Shaping a minibinder against Encephalitozoon replication factor A protein 3

The surface that this binder covers on Encephalitozoon replication factor A protein 3 combines a helical face, neighbouring strands and several loops. Aromatic and other hydrophobic side chains lie across it, with charged groups at its edge. The binder, 86 residues long, meets it with its own strands and loops.

Target sequence, possibly a single domain of the protein: MIFAISYSIPMHPLDVENYEGQDVTIIGRFESVEDGVVILKCMDKEIQVRHRSIESYKTGIVRVNGIVENGVVVENSVFPIGNEFDMETYGRFVAVAAKYQDLF

Starting binder: QDYEIEEEGNNLVLYMLVIIPPEDGGKPEVSLIKLVVDKKTAEIVEAPVISFSPDDFEYSPNALNSPKYKPAIDKAMALVKEKLAQ

Computed backbone of the complex, before any changes:
């Protein structure tokens, strides 16, 4: 059986709608949760994530892999990063990645 | 080679994009190295790296400890030293 590997694209938070239906990766700081939707702060933007379990998000900064559906990232997996993450460099990486999306 | 050099206080900051070819013909690993160098001493202050590969995402606070980035770090330092010599 040949296993098809889905490639998760680093998502630029300014243009979530451009990623509709795609597998994305986002890194953000937990801000709030209501009705199964987490708000992550990333590069001064708020990103909505439909979460499964909330516990990992409450640890601070998280990495989420998921599929964008109607402007909301539907969680496939979440990994806690902690509070010592260089969000400025991540923002630079995401901006560069947007210019070179063919590599992903 | 895609890089940018900026001045930030007492430091020069170089951002360098590194593309590492895949071992099995898949998609490459794409990394961004941030090299921060003190303008007066030419010493490395920090060198974090963020990398993206098909199955993973990594952040490392110190790229100097990884042999796979040594060629890129060496090139980045040469560029910084060239800039400082002007």
């Amino acid at each position: 059986m040949i296993f098809a590997i889905s490639y998760s694209i680093p998502m630029h938070p300014l243009d979530v709608e451009n990623y509709e239906g795609q597998d994305v990766t986002i890194i953000g700081r937990f801000e709030s949760v209501e009705d199964g939707v987490v708000i992550l702060k990333c590069m001064d933007k708020e990103i909505q994530v439909r979460h499964r379990s909330i516990e990992s998000y409450k640890t601070g900064i998280v990495r989420v892999n998921g599929i964008v559906e109607n402007g909301v990232v539907v969680e496939n997996s979440v990994f806690p990063i902690g509070n010592e993450f260089d969000m400025e460099t991540y923002g630079r990486f995401v901006a560069v990645a947007a210019k070179y999306q063919d590599l992903f | 080679q895609d890089y940018e050099i900026e001045e930030e206080g007492n430091n020069l900051v170089l951002y360098m994009l590194v593309i590492i070819p895949p071992e099995d013909g898949g998609k490459p690993e794409v990394s961004l190295i941030k090299l921060v160098v003190d303008k007066k001493t030419a010493e490395i202050v920090e060198a974090p790296v963020i990398s993206f590969s098909p199955d993973d995402f990594e952040y490392s606070p110190n790229a100097l400890n990884s042999p796979k980035y040594k060629p890129a770090i060496d090139k980045a330092m040469a560029l910084v030293k060239e800039k400082l010599a002007q």

Every structure and outcome here comes from prediction, not from measurement. Each step alters the best design so far and is compared with it.

Step 1. The first substitution is isoleucine 50 to valine, in the binder's fourth strand, where Ile50 rests against the target's Thr89, Tyr90 and Phe93. This is predicted to improve binding, and Val50 is kept. It touches the same three residues, while binder Asp55 gains hydrogen bonds to target Ser8 and Asn65, and binder Phe57 loses some packing. Removing a methyl group may let the sheet settle differently.

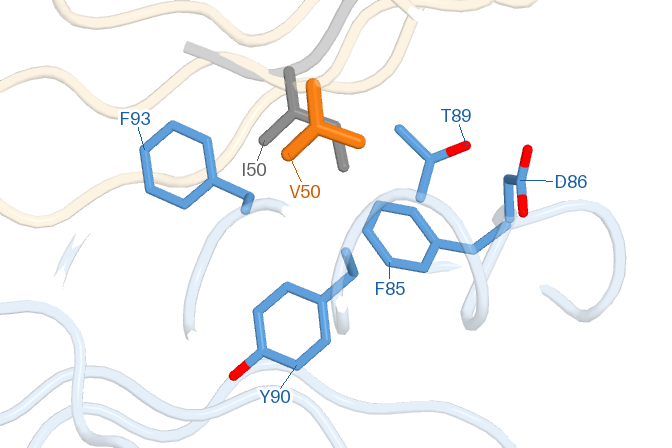
Isoleucine 50 to valine near target Thr89, Tyr90 and Phe93, with the old side chain gray, the new one orange and target residues blue. Dashes in these pictures mark polar contacts in a single prediction; some don't hold up in repeat predictions, and the text doesn't count them.

Step 2. In the fifth strand, tyrosine 59 to isoleucine replaces a ring that lies against the target's Phe85 and Asp86. The substitution is predicted to impair binding, so Tyr59 stays. The variant cannot be placed reliably on the target; possibly a short, branched side chain fails to reach this loop.

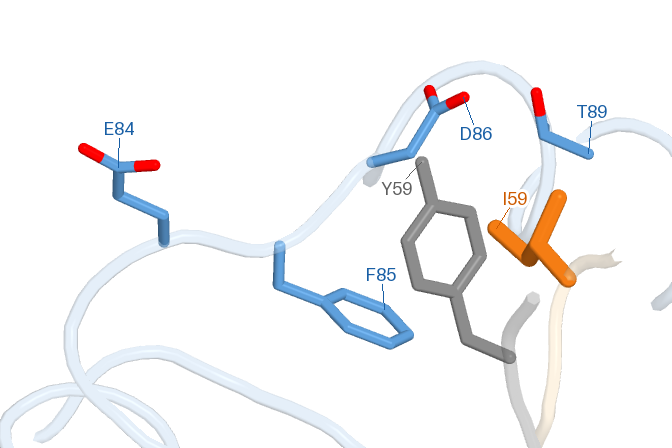
Tyrosine 59 to isoleucine beside target Glu84, Phe85 and Asp86.

Step 3. Glutamate 6 to lysine and aspartate 55 to serine now accompany tyrosine 59 to isoleucine. Binder Glu6, in the first strand, forms a salt bridge with target Arg92, and loop residue Asp55 hydrogen-bonds to target Ser8 and Asn65. Predicted binding is impaired, and the set is dropped. No dependable pose emerges. Lysine could repel the arginine, but Ile59 is already unfavourable alone.

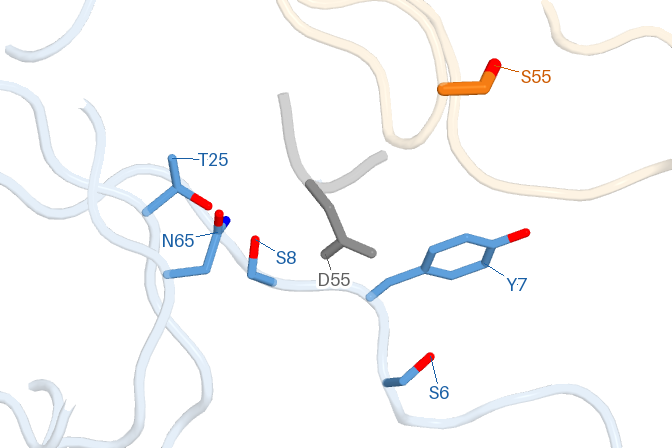
Aspartate 55 to serine, overlaid on the earlier pose near target Ser8 and Asn65.

Step 4. Three strands change: tyrosine 15 to phenylalanine, leucine 32 to methionine and phenylalanine 52 to histidine. On the target, the tyrosine touches Arg92, the leucine Arg92 and Phe93, and the phenylalanine Ile9, Pro10, Thr25, Phe93 and Phe104. Together they are predicted to improve binding, and all are carried forward. Phe15 adds contact with target Glu88, and Met32 with target Thr89. His52 hydrogen-bonds to the backbone of target Ser8 while staying against Pro10, Phe93 and Phe104. A ring that also offers a hydrogen bond plausibly suits this spot, though the step cannot apportion credit.

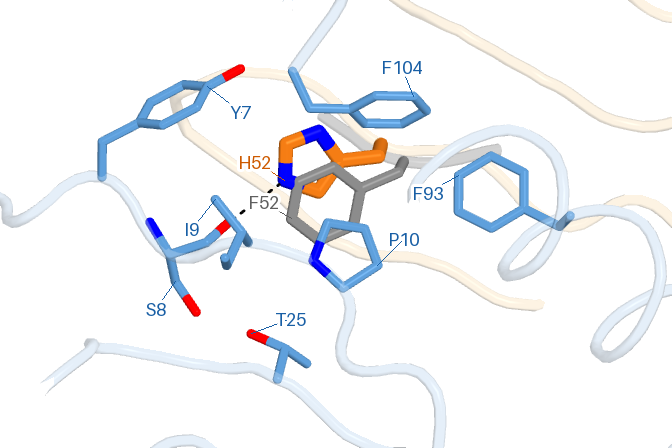
Phenylalanine 52 to histidine among target Ser8, Pro10, Phe93 and Phe104.

Step 5. Phenylalanine 15 to tyrosine returns a hydroxyl to the second-strand ring that lies on the target's Glu88 and Arg92. This is predicted to impair binding greatly, and Phe15 remains. Tyr15 gains a hydrogen bond to target Glu88, but binder Lys34 and Pro48 lose their packing against target Thr89 and Asp86, respectively. Accommodating the hydroxyl may disturb the nearby fit, so a new hydrogen bond need not be a net gain.

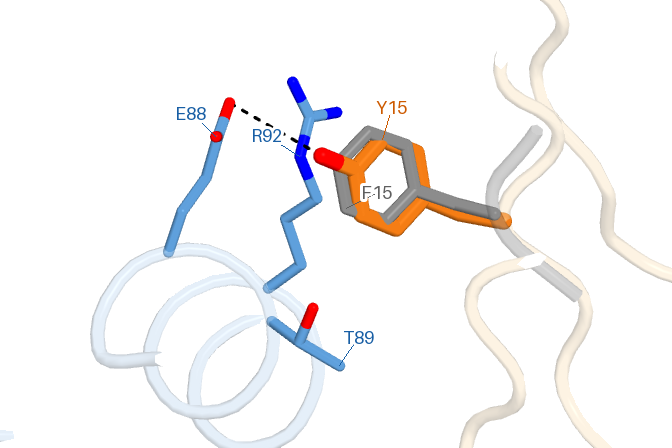
Phenylalanine 15 to tyrosine beside target Glu88, Thr89 and Arg92.

Step 6. Phenylalanine 15 to tyrosine is combined with histidine 52 to phenylalanine and lysine 83 to tyrosine. His52 bonds to the backbone of target Ser8, whereas Lys83, in the binder's helix, has no lasting target contact. The prediction is a large impairment, and none is kept. Phe52 touches target Thr25 but lacks the hydrogen bond, Tyr15 lies on target Thr89 and Arg92, and Tyr83 finds no partner. Tyr15 alone could account for the result.

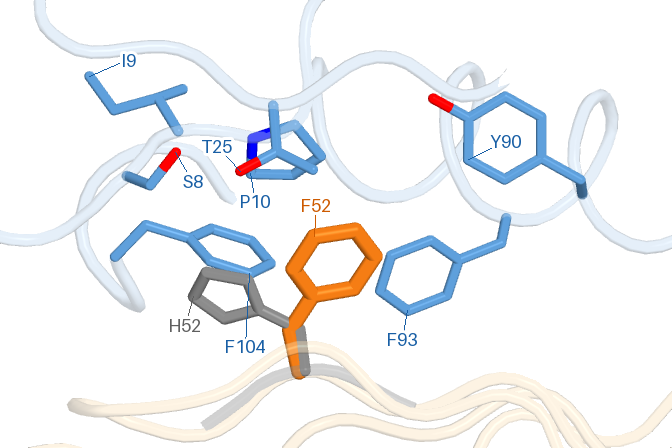
Histidine 52 to phenylalanine among target Ser8, Pro10, Thr25 and Phe93.

Step 7. Next come leucine 17 to valine, phenylalanine 57 to tyrosine and tyrosine 59 to phenylalanine. Leu17, in the second strand, touches target Val96. Phe57, in the fifth, sits among target Thr25, Ile27, Arg63, Tyr90 and Phe93, and Tyr59 hydrogen-bonds to the backbone of target Asp86. Binding is predicted to be severely impaired, and the variant is discarded. Its placement is uncertain, but it may suffer from adding a hydroxyl to a largely hydrophobic site while removing one that had a partner.

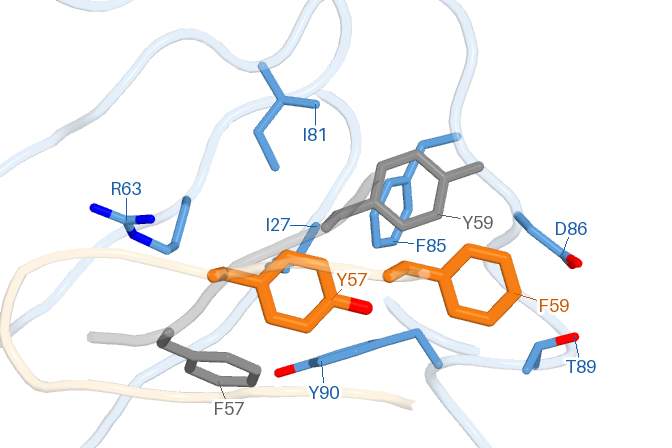
Phenylalanine 57 to tyrosine and tyrosine 59 to phenylalanine near target Ile27, Arg63, Phe85 and Asp86.

Step 8. Aspartate 56 to glycine removes a binder loop side chain that has no persistent contact with the target. The substitution is predicted to improve binding and joins the best design so far. Gly56 makes no steady contact either, so contacts do not explain the gain. Glycine's backbone freedom might ease the turn into the fifth strand.

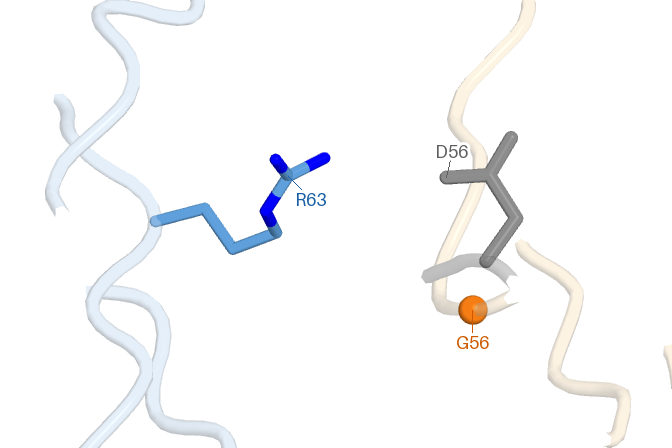
Aspartate 56 to glycine, shown with target Arg63.

Step 9. This step makes methionine 32 to phenylalanine, phenylalanine 57 to glycine and tyrosine 59 to isoleucine. Met32, in the third strand, covers target Thr89, Arg92 and Phe93, while the two rings lie by target Ile27 and Phe85. The trio is predicted to impair binding sharply and is set aside. Phe32 reaches target Val96, but the binder shifts, and its positions 57 and 59 only graze the target. Losing both fifth-strand rings is a likely cause.

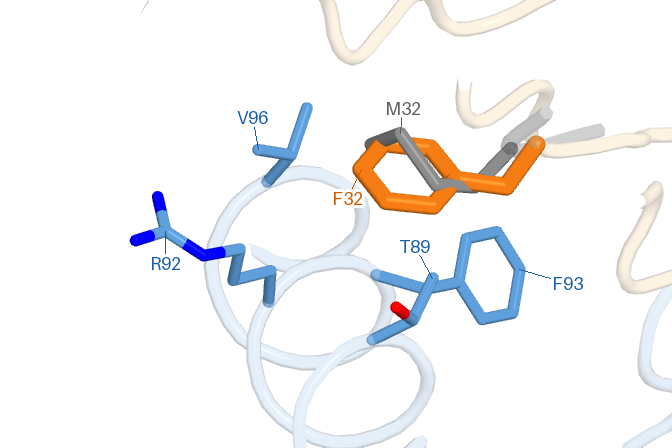
Methionine 32 to phenylalanine against target Thr89, Arg92, Phe93 and Val96.

Step 10. Aspartate 55 to glycine alters a binder loop residue that by now has no stable target contact. Predicted binding is essentially unchanged, so Asp55 stays. Gly55 likewise has no partner, although binder Phe57 picks up contact with target Phe85. The aspartate side chain appears dispensable in this design.

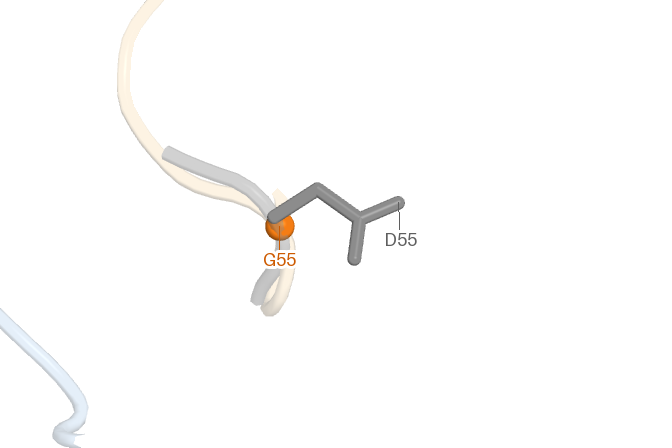
Aspartate 55 to glycine, with no target residue near enough to draw.

Step 11. Methionine 32 to lysine comes with proline 54 to aspartate and phenylalanine 57 to valine. The binder's loop proline leans on target Tyr7, and the other two both touch target Phe93. A large impairment of binding is predicted, and nothing is retained. With no trustworthy pose, one can only suspect that two new charges and a smaller side chain spoil hydrophobic packing.

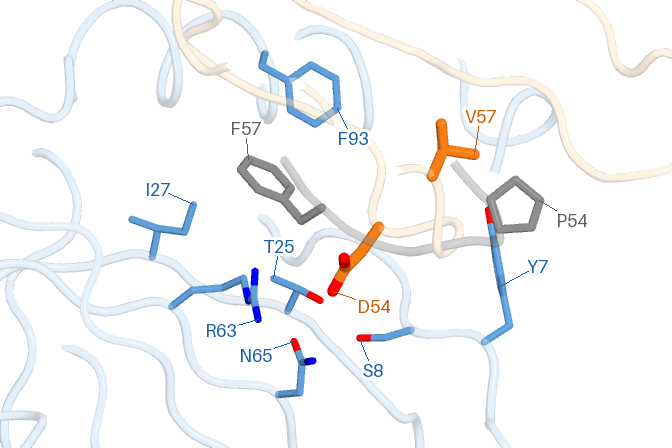
Phenylalanine 57 to valine and proline 54 to aspartate, overlaid on the earlier pose near target Tyr7, Ile27 and Arg63.

Step 12. The substitutions are lysine 34 to arginine, histidine 52 to aspartate and tyrosine 59 to tryptophan. Lys34, in the third strand, pairs with target Asp86 and Glu88, while His52 and Tyr59 both hydrogen-bond to the target's backbone. These changes are predicted to impair binding strongly and are dropped. Arg34 preserves both salt bridges, but Asp52 loses target Tyr7, Ser8 and Pro10, and Trp59 packs without tyrosine's hydrogen bonds. The latter two seem the likelier causes.

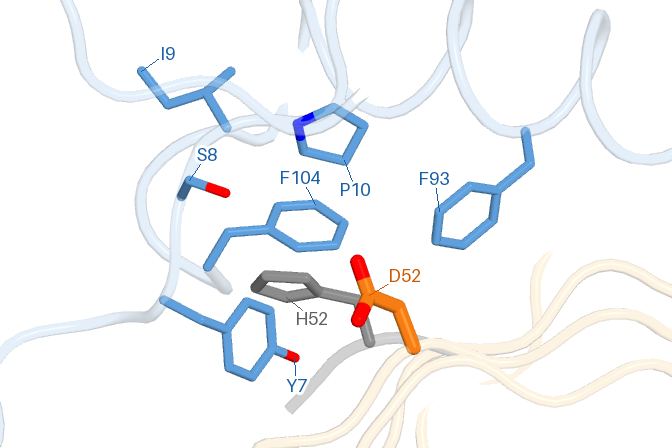
Histidine 52 to aspartate among target Tyr7, Ser8, Pro10 and Phe104.

Step 13. Glutamate 4 to glutamine joins methionine 32 to tyrosine and histidine 52 to tyrosine. Glu4, in the first strand, forms a salt bridge with target Arg92, and the others lie against target Phe93. In the prediction, binding is greatly impaired, so the set is rejected. Tyr52 keeps the bond to target Ser8 and adds one to Thr25, and Tyr32 reaches target Val96. However, Gln4 only brushes the arginine, and binder Lys27 loses its bond to target Asp102. The missing salt bridge or the extra bulk may outweigh the added contacts.

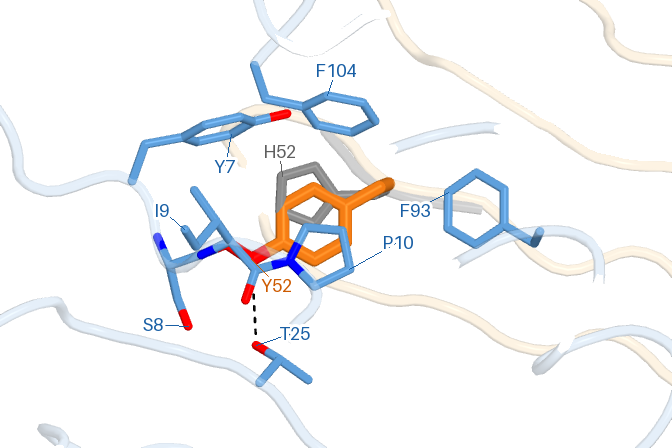
Histidine 52 to tyrosine among target Ser8, Pro10, Thr25 and Phe93.

Step 14. Leucine 17 to lysine, lysine 34 to glutamate and phenylalanine 57 to isoleucine alter the binder's contacts with target Val96, the acidic pair Asp86 and Glu88, and the patch around Ile27, respectively. The combination is predicted to impair binding heavily and is not kept. No reliable complex is obtained. An acid facing two acids and a charge facing a valine are both plausible liabilities.

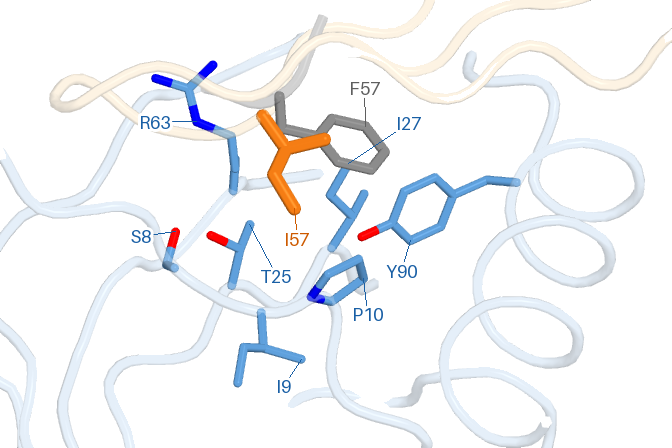
Phenylalanine 57 to isoleucine near target Thr25, Ile27, Arg63 and Tyr90.

Step 15. Tyrosine 59 to glutamate replaces a residue that rests on target Phe85 and bonds to the backbone of Glu84 and Asp86. This alone is predicted to impair binding greatly, and Tyr59 is retained. Glu59 still touches target Phe85 and bonds to Asp86, but binder Lys34 loses its salt bridge to that aspartate. A negative charge in place of a ring probably suits this acidic loop poorly.

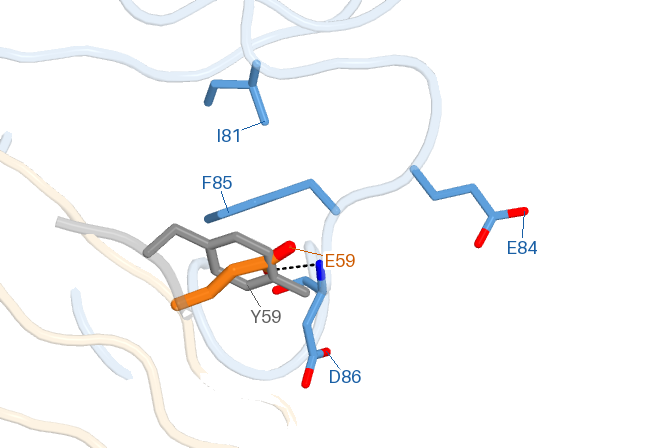
Tyrosine 59 to glutamate beside target Ile81, Glu84, Phe85 and Asp86.

Step 16. Glutamate 46 to lysine is made with aspartate 55 to glycine and phenylalanine 57 to leucine. Glu46, in a binder loop, sits near the like-charged target Asp86; Asp55 has no steady partner, and Phe57 occupies the patch around target Ile27. The set is predicted to improve binding greatly and is adopted. Lys46 forms a salt bridge with target Asp86. Leu57 gives up target Tyr90 but adds Ile26 and a hydrogen bond from its own backbone to Arg63. Since Gly55 alone changes little, the charge reversal, the leucine's fit or both probably supply the gain.

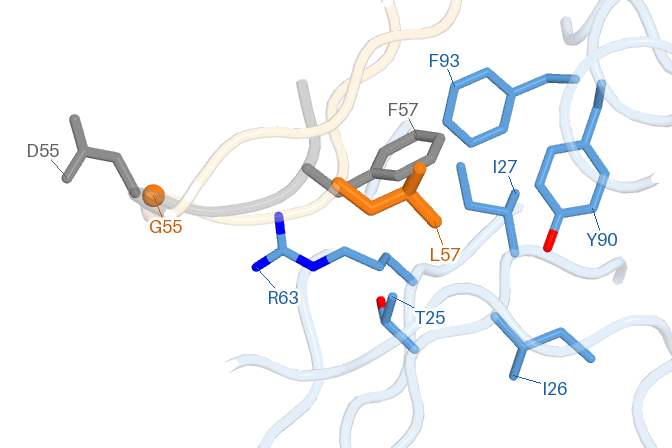
Phenylalanine 57 to leucine and aspartate 55 to glycine, with target Thr25, Ile26, Ile27 and Arg63.

The design from step 16 is the best overall and is predicted to bind far better than the start. It carries Phe15, Met32, Lys46, Val50, His52, Gly55, Gly56 and Leu57.

Final binder: QDYEIEEEGNNLVLFMLVIIPPEDGGKPEVSMIKLVVDKKTAEIVKAPVVSHSPGGLEYSPNALNSPKYKPAIDKAMALVKEKLAQ

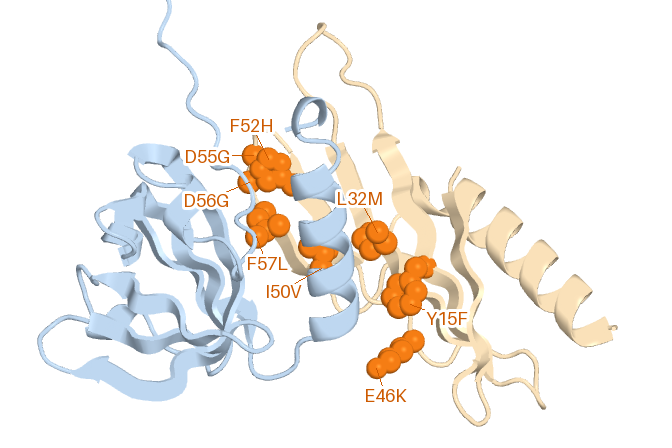
The final complex, with the target pale blue, the binder pale orange and side chains that differ from the start as orange spheres.

Against this target, the predictions favour a hydrophobic centre of moderately sized side chains. Binder Met32 and Val50 cover target Thr89 and Phe93, Leu17 meets target Val96, and Ile19, Pro28 and Val30 gather around target Leu103. Binder position 57 accepts leucine or phenylalanine against the target's strands, and position 15 prefers phenylalanine to tyrosine.

Around that centre, they favour rings that both pack and hydrogen-bond to backbone: His52 at target Ser8 and Tyr59 at target Asp86. They also favour complementary charges, with binder Glu4 and Glu6 facing target Arg92 and binder Lys34 and Lys46 facing target Asp86, as well as glycine at binder position 56.

The clearest things to avoid in the binder are tyrosine at 15 and isoleucine or glutamate at 59, each tested alone. New charges in the hydrophobic centre, aromatic bulk at 32 and very small or beta-branched residues at 57 also fare poorly in the predictions, but they appear only alongside other substitutions, so those warnings are less certain.